The target is an acetyltransferase (GNAT) domain-containing protein from Bacillaceae.

Target sequence: MSSWEKDGFTLSTEKEYLDSNVIHHFLSVESYWAKGISREKVKKSIEKSSICFGMYEGNPAKGEAKQIGFVRAVTDFVRFAWIMDVFVLPEYRGRGLSKWMMETMIGDSELKEVRKMMLCTYDAHGLYEQYGFQTLDDPEIFMERKV

Starting minibinder sequence: SMTIPEMTSELLRLQRLIAFGQATKEDRRRAVRLMRSLRRARAELTGDDDYPQGAYAPLDPDAQLVEAIYNVLSDFGKEAEARRIIDEAAAAQ

Structure prediction before any mutation:
């Protein structure tokens, strides 16, 4: 478990601090990629993620804190990480918090050793390119199975 | 190169094709390229590129793409037109 503080905000990898109501509402109602996702699926995805970062206004270890951001990763901490469900709540955007979250996640002592990180985005390429993400060099080697 | 009004008009056209299941693979790729261009243009105008919206592999990729297009078009005053396309497609189901 790790924690970072900046300007009255906290990032933490402690899953017990996560506010499932905030995460579910954003993903199910606000996001373009997870509209309508059930509470049960959100809880399971958090439980099965290898690491989650919650961002909070205040400090959740010291009492009251409002969750304002999130990112989760599925990874073996060695070869591959899939980065998912990245958000900062709209009223907290434009303050550099997303960049701080990305810097912190990429620099995490376990994640920084991973050989490859991947994510999908339809419209935020400009942010992720600043952190070394690029479109796939060889998309034809990736295969999907739709169930 | 396309102007912003040309890009938003073309993105609306593509959104309709995608929403009604009529888009080719190239149509979807072109929609993504236009969204990247419009996001870049917005960032140059406002100085604000702090909108991280990561996603995992989509559950319904066309519906997700249609919503992402709506979000981009909303930045340029086209939200009513984009919402109408979404509503029409849902009603036609």
């Amino acid at each position: 478990m790790s924690s970072w503080e900046k300007d009255g905000f906290t990032l933490s990898t402690e899953k017990e601090y996560l506010d499932s109501n905030v995460i579910h509402h954003f993903l199910s109602v606000e996001s373009y990629w997870a509209k309508g996702i059930s509470r049960e699926k959100v809880k399971k995805s958090i439980e099965k993620s290898s690491i989650c970062f919650g961002m909070y206004e205040g400090n959740p270890a010291k009492g009251e804190a409002k969750q304002i951001g999130f990112v989760r990763a599925v990874t073996d901490f060695v070869r591959f990480a899939w980065i998912m469900d990245v958000f900062v709540l709209p009223e907290y955007r434009g303050r550099g918090l997303s960049k701080w979250m990305m810097e912190t996640m990429i620099g995490d002592s376990e994640l920084k050793e991973v050989r490859k990180m991947m994510l999908c985005t339809y419209d935020a390429h400009g942010l992720y390119e600043q952190y070394g993400f690029q479109t796939l060099d060889d998309p034809e080697i990736f295969m999907e199975r739709k169930v | 190169s396309m102007t912003i009004p040309e890009m938003t008009s073309e993105l609306l056209r593509l959104q309709r094709l995608i929403a009604f299941g009529q888009a080719t693979k190239e149509d979807r790729r072109r929609a993504v390229r236009l969204m990247r261009s419009l996001r870049r243009a917005r960032a140059e105008l406002t100085g604000d590129d702090d909108y991280p919206q990561g996603a995992y592999a989509p559950l319904d990729p066309d519906a997700q793409l249609v919503e992402a297009i709506y979000n981009v078009l909303s930045d340029f005053g086209k939200e009513a037109e984009a919402r109408r396309i979404i509503d029409e497609a849902a009603a036609a189901q």

All the structures and binding effects we discuss come from computation rather than measurement.

## Variant 1: D50N

We begin with D50N, in the binder's loop. Asp50 hydrogen-bonds to the target's Ser98 and to the backbone of its Gly96 and Leu97. With the starting design as the baseline, the mutation leaves predicted affinity about where it was. Asn50 gives up those bonds and only grazes target Arg93 and Gly94, so the contacts don't explain the tie. We keep Asp50.

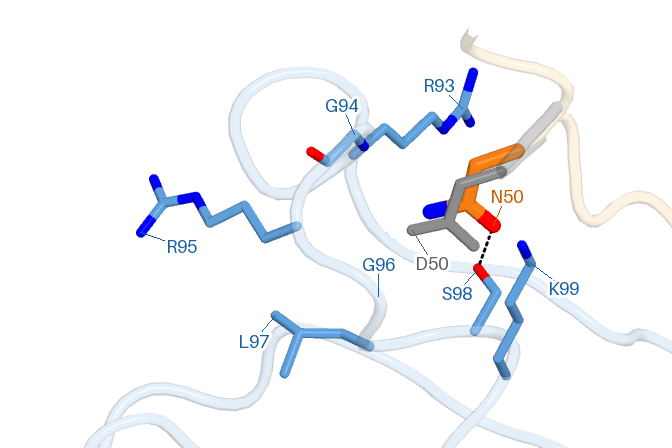
D50N beside target residues Arg93 through Lys99, with the old side chain gray, the new one orange and the target's residues blue. These views use one predicted model apiece and draw its polar contacts as dashes; some don't hold up in repeat predictions, and the text doesn't count them.

## Variant 2: Q64A

Q64A sits in the binder's third helix, where Gln64 rests against target Tyr32 and Trp33 and hydrogen-bonds to the Trp33 backbone. The mutation yields a binder predicted to grip more firmly than the baseline.

Ala64 retains the Tyr32 contact, while binder Pro58 now meets target Trp33, and binder Leu59 pairs backbones with Trp33 and touches Ala34. A small side chain probably lets the loop settle against the target. This is our new baseline.

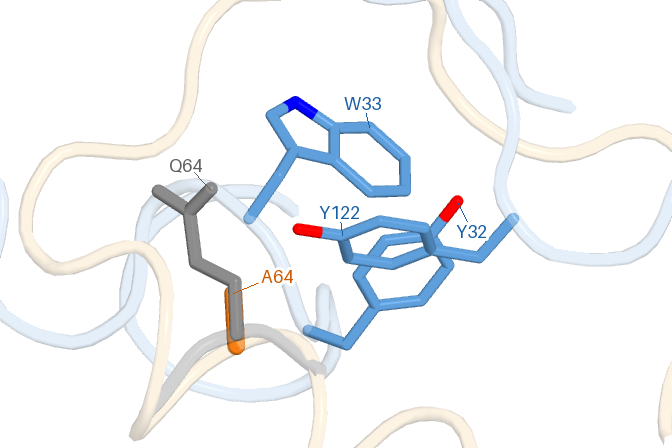
Q64A with target Tyr32, Trp33 and Tyr122.

## Variant 3: Y56G

Y56G removes a binder loop tyrosine that leans on target Met84. This binder is predicted to bind far more strongly than the baseline.

Look at the backbone: Gly56 hydrogen-bonds to the main chain of target Cys120, binder Ala55 to that of Asp85 and Val86, and binder Gly54 bonds to target Thr121. A few contacts earlier in the loop disappear. Glycine plausibly provides the room and flexibility for the main chains to pair. We carry it forward.

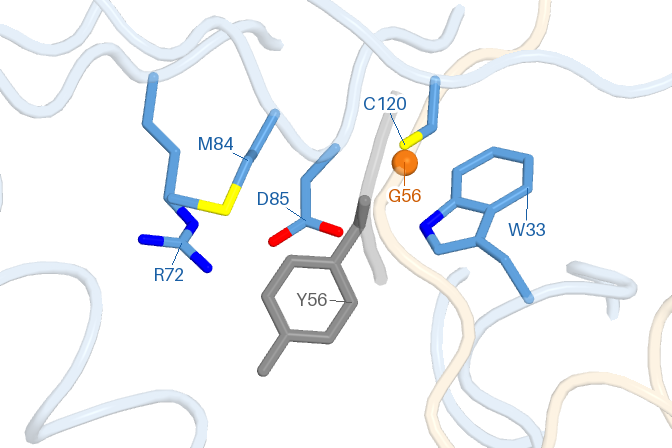
Y56G with target Trp33, Met84, Asp85 and Cys120.

## Variant 4: Y51P

Y51P replaces the binder loop's Tyr51, which lies against target Gly126 and Leu127. For this variant, predicted binding is essentially unchanged. Pro51 keeps only the Leu127 contact, suggesting that the aromatic ring adds little. The baseline stays.

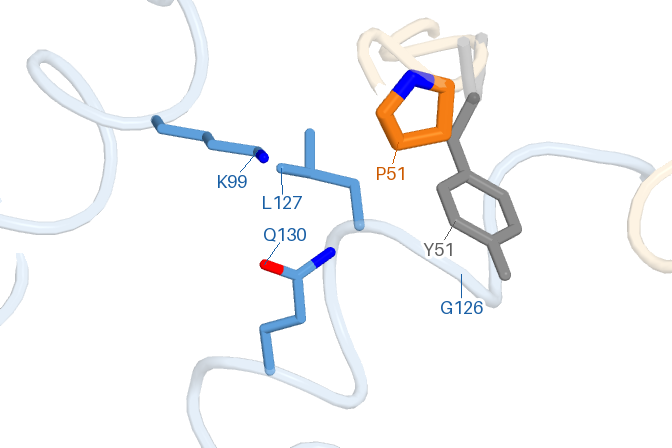
Y51P with target Lys99, Gly126, Leu127 and Gln130.

## Variant 5: A57V/L59V/A64M

Now take A57V/L59V/A64M. Binder Ala57 touches target Trp82, binder Leu59 bonds to Trp33 and contacts Ala34 and Ile37, and binder Ala64 meets Tyr32. In the model, this variant sticks far worse than the baseline.

Val57 still touches Trp82 and Met64 reaches Tyr32 and Trp33, but Val59 has no lasting contact. Binder Gly54 and Ala55 lose their bonds to target Thr121, Asp85 and Val86 as other bonds form. The loop seems to slip, though we cannot blame any single mutation. None is kept.

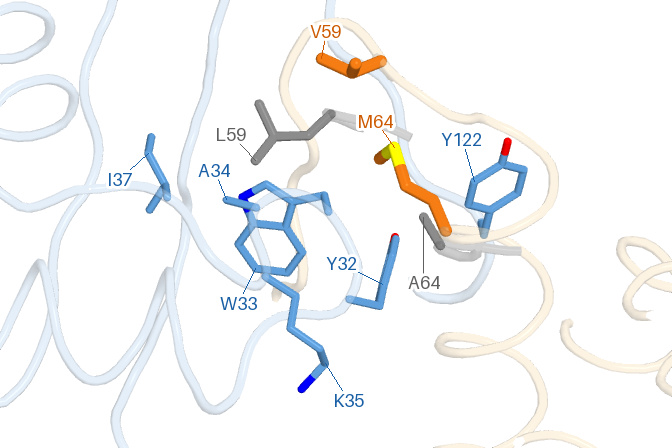
A64M and L59V with target Tyr32, Trp33, Ala34 and Ile37.

## Variant 6: A64W

A64W changes only the binder's helical alanine next to target Tyr32. Here, computed binding is far weaker than the baseline's. Trp64 contacts target Tyr32 and Trp33, but binder Gly54 and Ala55 lose their backbone bonds to target Thr121 and Val86. Bulk on the helix apparently unseats the loop, so Ala64 stays.

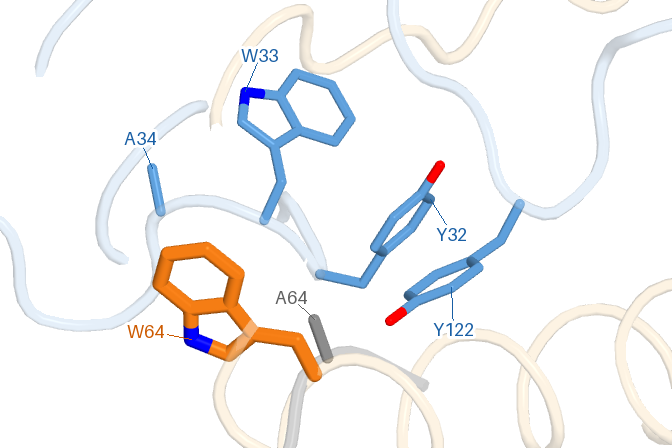
A64W with target Tyr32, Trp33, Ala34 and Tyr122.

## Variant 7: N71F

Farther along the binder's third helix, N71F replaces an asparagine that just brushes target Tyr32. Relative to the baseline, it lowers predicted affinity. Phe71 does settle against Tyr32, ordinarily a reasonable aromatic pairing, so the contacts leave this loss unexplained. We retain Asn71.

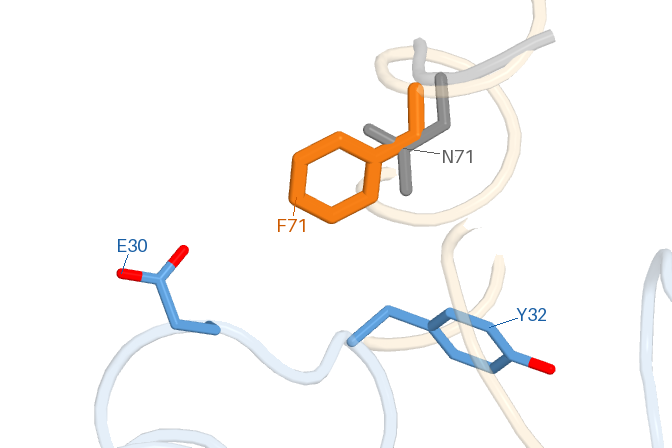
N71F with target Glu30 and Tyr32.

## Variant 8: A55Y/G56M/P58S

A55Y/G56M/P58S alters the binder's loop. Ala55 pairs backbones with target Asp85 and Val86, Gly56 does so with target Cys120, and Pro58 rests on target Trp33. The resulting binder is expected to grip far less firmly than the baseline.

Tyr55 now takes the Cys120 bond, Met56 lies against target Trp82 and Met84, and Ser58 stays on Trp33. Binder Gln53, Gly54 and Pro61 lose backbone bonds. The larger side chains may force the loop out of register, though their effects aren't separated. We keep the baseline.

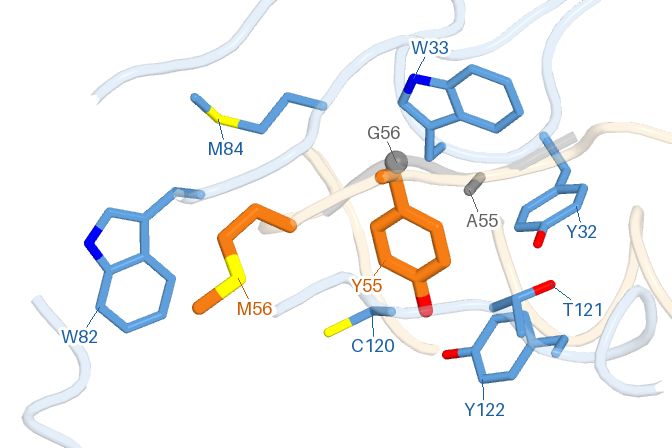
A55Y and G56M with target Trp33, Trp82, Met84 and Cys120.

## Variant 9: Y51S

Y51S puts serine where binder Tyr51 touches target Gly126 and Leu127. Predicted binding holds at about the baseline level. Ser51 makes no persistent contact, which again suggests that this side chain is dispensable. With no gain, Tyr51 remains.

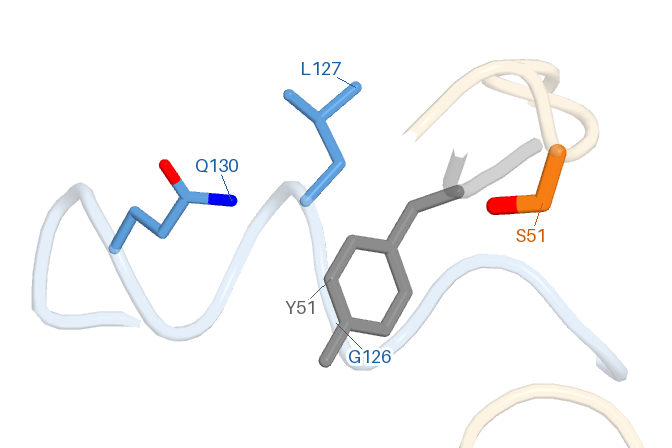
Y51S with target Gly126, Leu127 and Gln130.

## Variant 10: V72H

V72H is in the binder's third helix, where Val72 hardly reaches target Asp123. The binder bearing it is predicted to stick worse than the baseline. His72 hydrogen-bonds to Asp123, and binder Tyr51 and Pro52 gain contacts too, so the interface gives no obvious reason for the decline. We stay with valine.

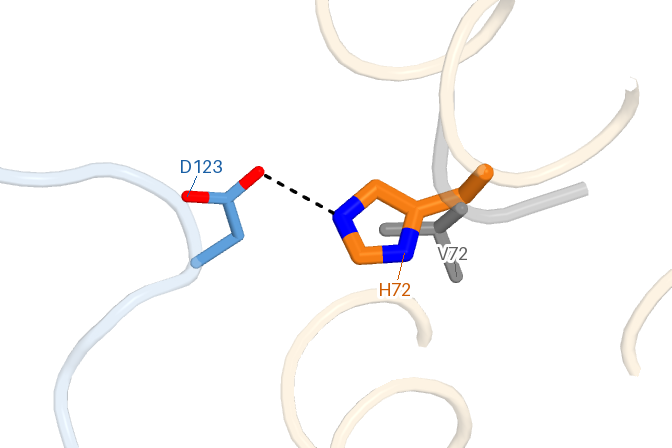
V72H with target Asp123.

## Variant 11: A64L

A64L brings us back to binder Ala64, against target Tyr32. This variant's modelled binding is far weaker than the baseline's. No reliable bound arrangement emerges, so we cannot read new contacts. Still, leucine joins glutamine and tryptophan in trailing alanine, which points to limited room. We keep Ala64.

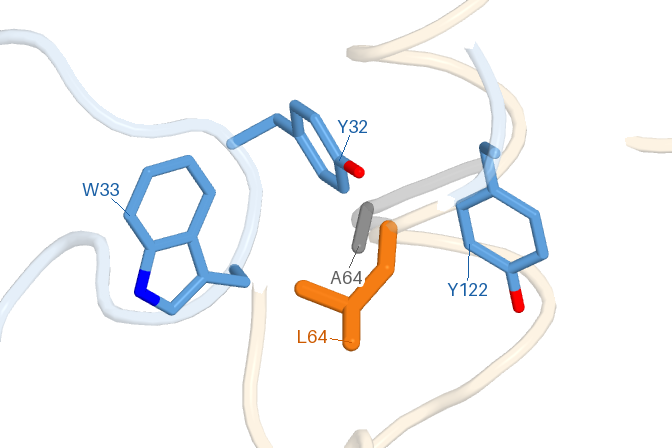
A64L with target Tyr32, Trp33 and Tyr122.

## Variant 12: S1H/Q53P/A57I

Consider S1H/Q53P/A57I. The binder's terminal Ser1 has no stable contact. Its loop residue Gln53 touches target Phe87, Val88, Arg93 and Ser98, with hydrogen bonds to Val88 and Tyr128, and its Ala57 touches target Trp82. Together, the mutations raise predicted affinity above the baseline.

His1 remains unengaged. Pro53 nestles against target Val86, Phe87, Val88 and Ser98, keeping the backbone bond to Tyr128, while Ile57 spans target Trp82 and Met84. Binder Arg39, Asp49 and Asp50 gain hydrogen bonds. Proline may stiffen the loop and isoleucine may cover the hydrophobic patch better, but we cannot divide the credit. All three enter the baseline.

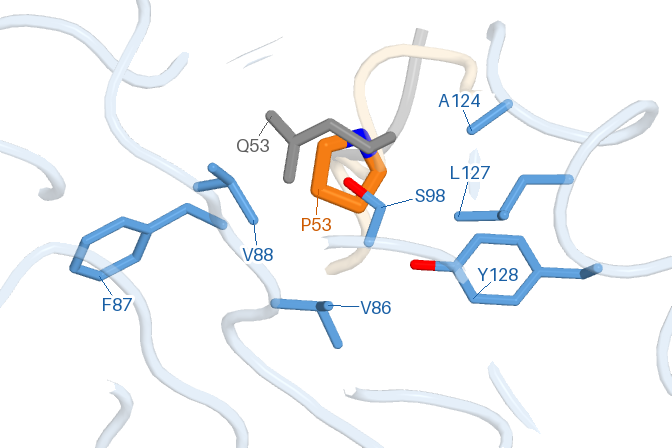
Q53P with target Val86, Phe87, Val88, Ser98 and Tyr128.

## Variant 13: Y51L/I57E/A68V

Y51L/I57E/A68V changes binder Tyr51, on target Gly126 and Leu127; binder Ile57, on target Trp82 and Met84; and the binder's helical Ala68, on target Tyr32 and Tyr122. This yields a looser predicted grip than the baseline's.

Leu51 only skims target Ser98, Glu57 loses Trp82, and Val68 adds target Asp123. Elsewhere, one salt bridge forms and another breaks. Putting a charge on a hydrophobic patch is a plausible cost, though it isn't isolated here. We adopt none of these.

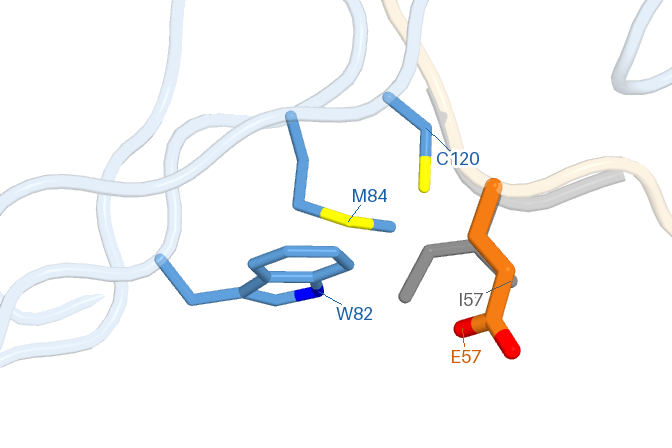
I57E with target Trp82, Met84 and Cys120.

## Variant 14: V32W/A55W/L65Y

V32W/A55W/L65Y introduces aromatic rings. In the binder's second helix, Val32 grazes target Tyr122 and His125. Its Ala55 bonds to target Asp85 and Val86 and touches Tyr128, and its Leu65, in the third helix, rests on Tyr122. Predicted binding deteriorates sharply from the baseline.

Trp32 gains contacts, including a hydrogen bond to His125, and Tyr65 stays on Tyr122. Trp55 keeps its backbone bonds but leaves Tyr128, and binder Gly56 loses its bond to target Cys120. Crowding in the loop may be responsible, although any of the mutations could contribute. The baseline stands.

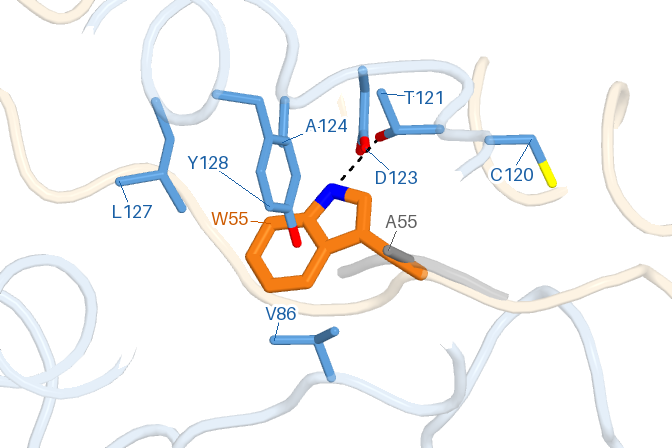
A55W with target Val86, Cys120, Thr121 and Tyr128.

## Variant 15: D49R

D49R reverses a charge in the binder's loop, where Asp49 forms a salt bridge with target Lys99 and a backbone bond to Gln130. This binder is expected to stick less well than the baseline. Arg49 keeps only the Gln130 bond, and neighboring binder Asp50 loses its bonds to target Leu97 and Ser98. The lysine likely prefers an acidic partner, and Asp49 stays.

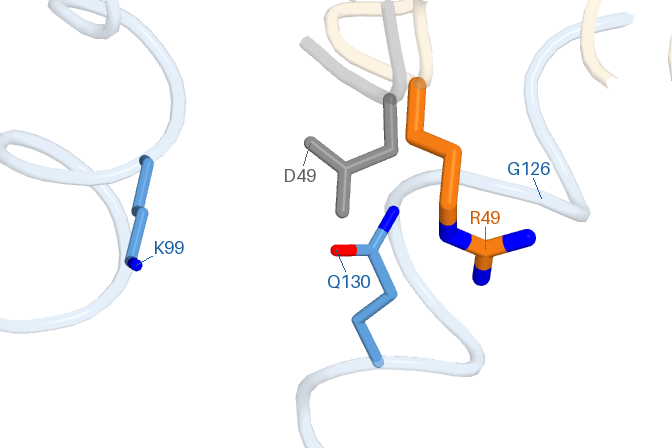
D49R with target Lys99, Gly126 and Gln130.

## Variant 16: G56L

G56L adds a side chain where binder Gly56 pairs backbones with target Cys120. Computed binding comes out far weaker than the baseline's. Leu56 preserves that bond and touches target Tyr32, Trp33 and Cys120, so lost contacts aren't the explanation. As with tyrosine, we may infer crowding or backbone strain. Glycine stays.

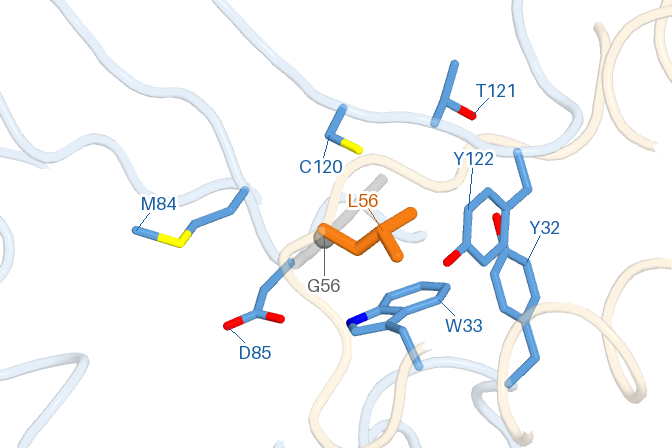
G56L with target Tyr32, Trp33 and Cys120.

## Variant 17: M35L/Y51E/L59E

M35L/Y51E/L59E involves the binder's second helix and loop. Met35 touches target Tyr122, Tyr51 touches target Gly126 and Leu127, and Leu59 bonds to target Trp33 while covering Ala34 and Ile37. The combination lowers predicted affinity from the baseline.

Leu35 still meets Tyr122, and Glu51 makes only glancing contacts. Glu59 keeps its backbone bond but loses the hydrophobic packing, and binder Asp49 and Asp50 lose hydrogen bonds. Either loss could matter, and no mutation is singled out. We leave all three behind.

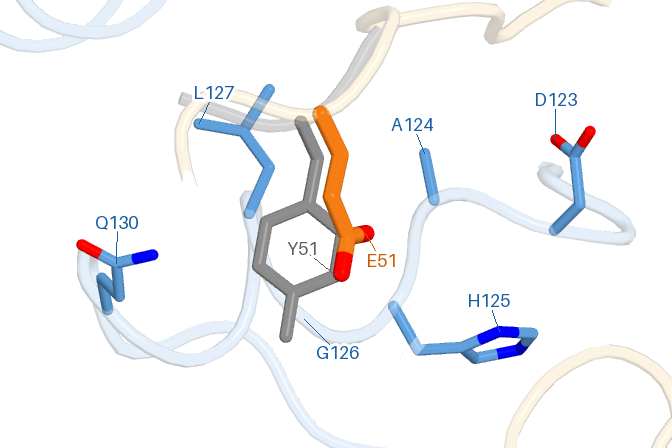
Y51E with target Asp123 through Leu127, and Gln130.

## Variant 18: G56N

G56N places a polar side chain at binder Gly56, the backbone partner of target Cys120. It yields a binder predicted to grip less firmly than the baseline. Asn56 keeps that pairing and adds a hydrogen bond to target Asp85, but binder Ile57 loses target Met84. The new bond may offset some of the cost of a side chain here, making the drop milder than leucine's. We retain Gly56.

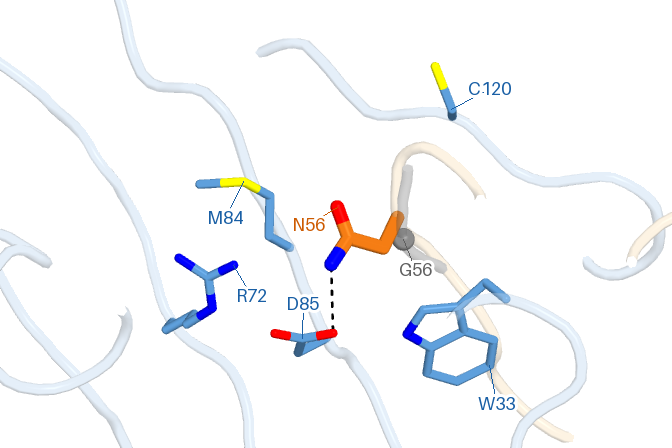
G56N with target Trp33, Met84, Asp85 and Cys120.

## Variant 19: A68M

A68M lengthens binder Ala68, which faces target Tyr32 and Tyr122 from the third helix. Predicted binding deteriorates relative to the baseline. Met68 also reaches target Asp123, and binder Glu67 gains a salt bridge to target Lys35, but binder Arg39 and Asp50 lose bonds to the target backbone. The extra bulk perhaps shifts how the binder sits. Ala68 stays.

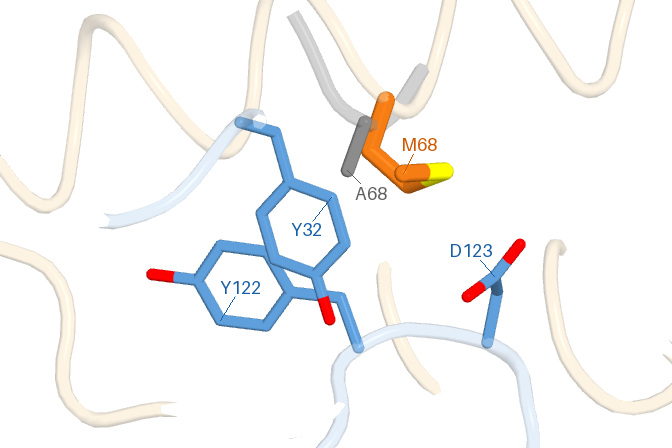
A68M with target Tyr32, Tyr122 and Asp123.

## What the predictions favor

The best design overall is variant 12, which carries S1H/Q53P/Y56G/A57I/Q64A and is predicted to bind far more strongly than the start, with a confidently modelled interface.

Its sequence: HMTIPEMTSELLRLQRLIAFGQATKEDRRRAVRLMRSLRRARAELTGDDDYPPGAGIPLDPDAALVEAIYNVLSDFGKEAEARRIIDEAAAAQ

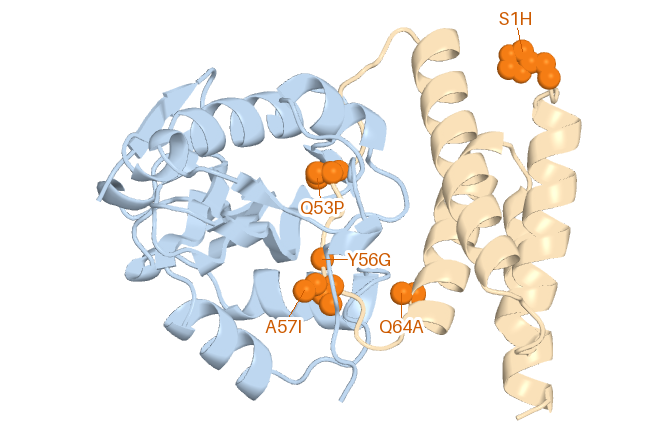
The whole final complex, with the target pale blue, the binder pale orange and the side chains that differ from the start as orange spheres.

So what does this target want? Above all, the predictions favor a binder loop that lays its backbone against the target: Gly54 bonding to target Thr121, Ala55 to target Asp85 and Val86, Gly56 to target Cys120, and Leu59 to target Trp33. The clearest preferences are glycine at binder position 56 and alanine at 64, probably because both leave room for that fit.

Around this core, the favored design uses nonpolar side chains: Pro53 against target Val86 through Val88, Ile57 against target Trp82 and Met84, and Leu59 against target Ala34 and Ile37. Support for these comes only from combined mutations. Binder Met35, Leu65 and a small Ala68 surround target Tyr122.

The predictions also favor an acid at binder position 49, facing target Lys99. Binder Arg36, Arg39 and Arg40 pair with the target's Asp123 or Glu129, though no variant tests them. Binder position 51 is tolerant, and Asp50, despite its hydrogen bonds, could be swapped for asparagine in the starting design.

Finally, the predictions argue against bulk at binder positions 56, 64 and 68, and probably 55. They also disfavor arginine at 49, phenylalanine at 71, histidine at 72, and possibly acids at 57 and 59. On this target, added side-chain contacts often accompany weaker predicted binding, so leave room for the loop's backbone first.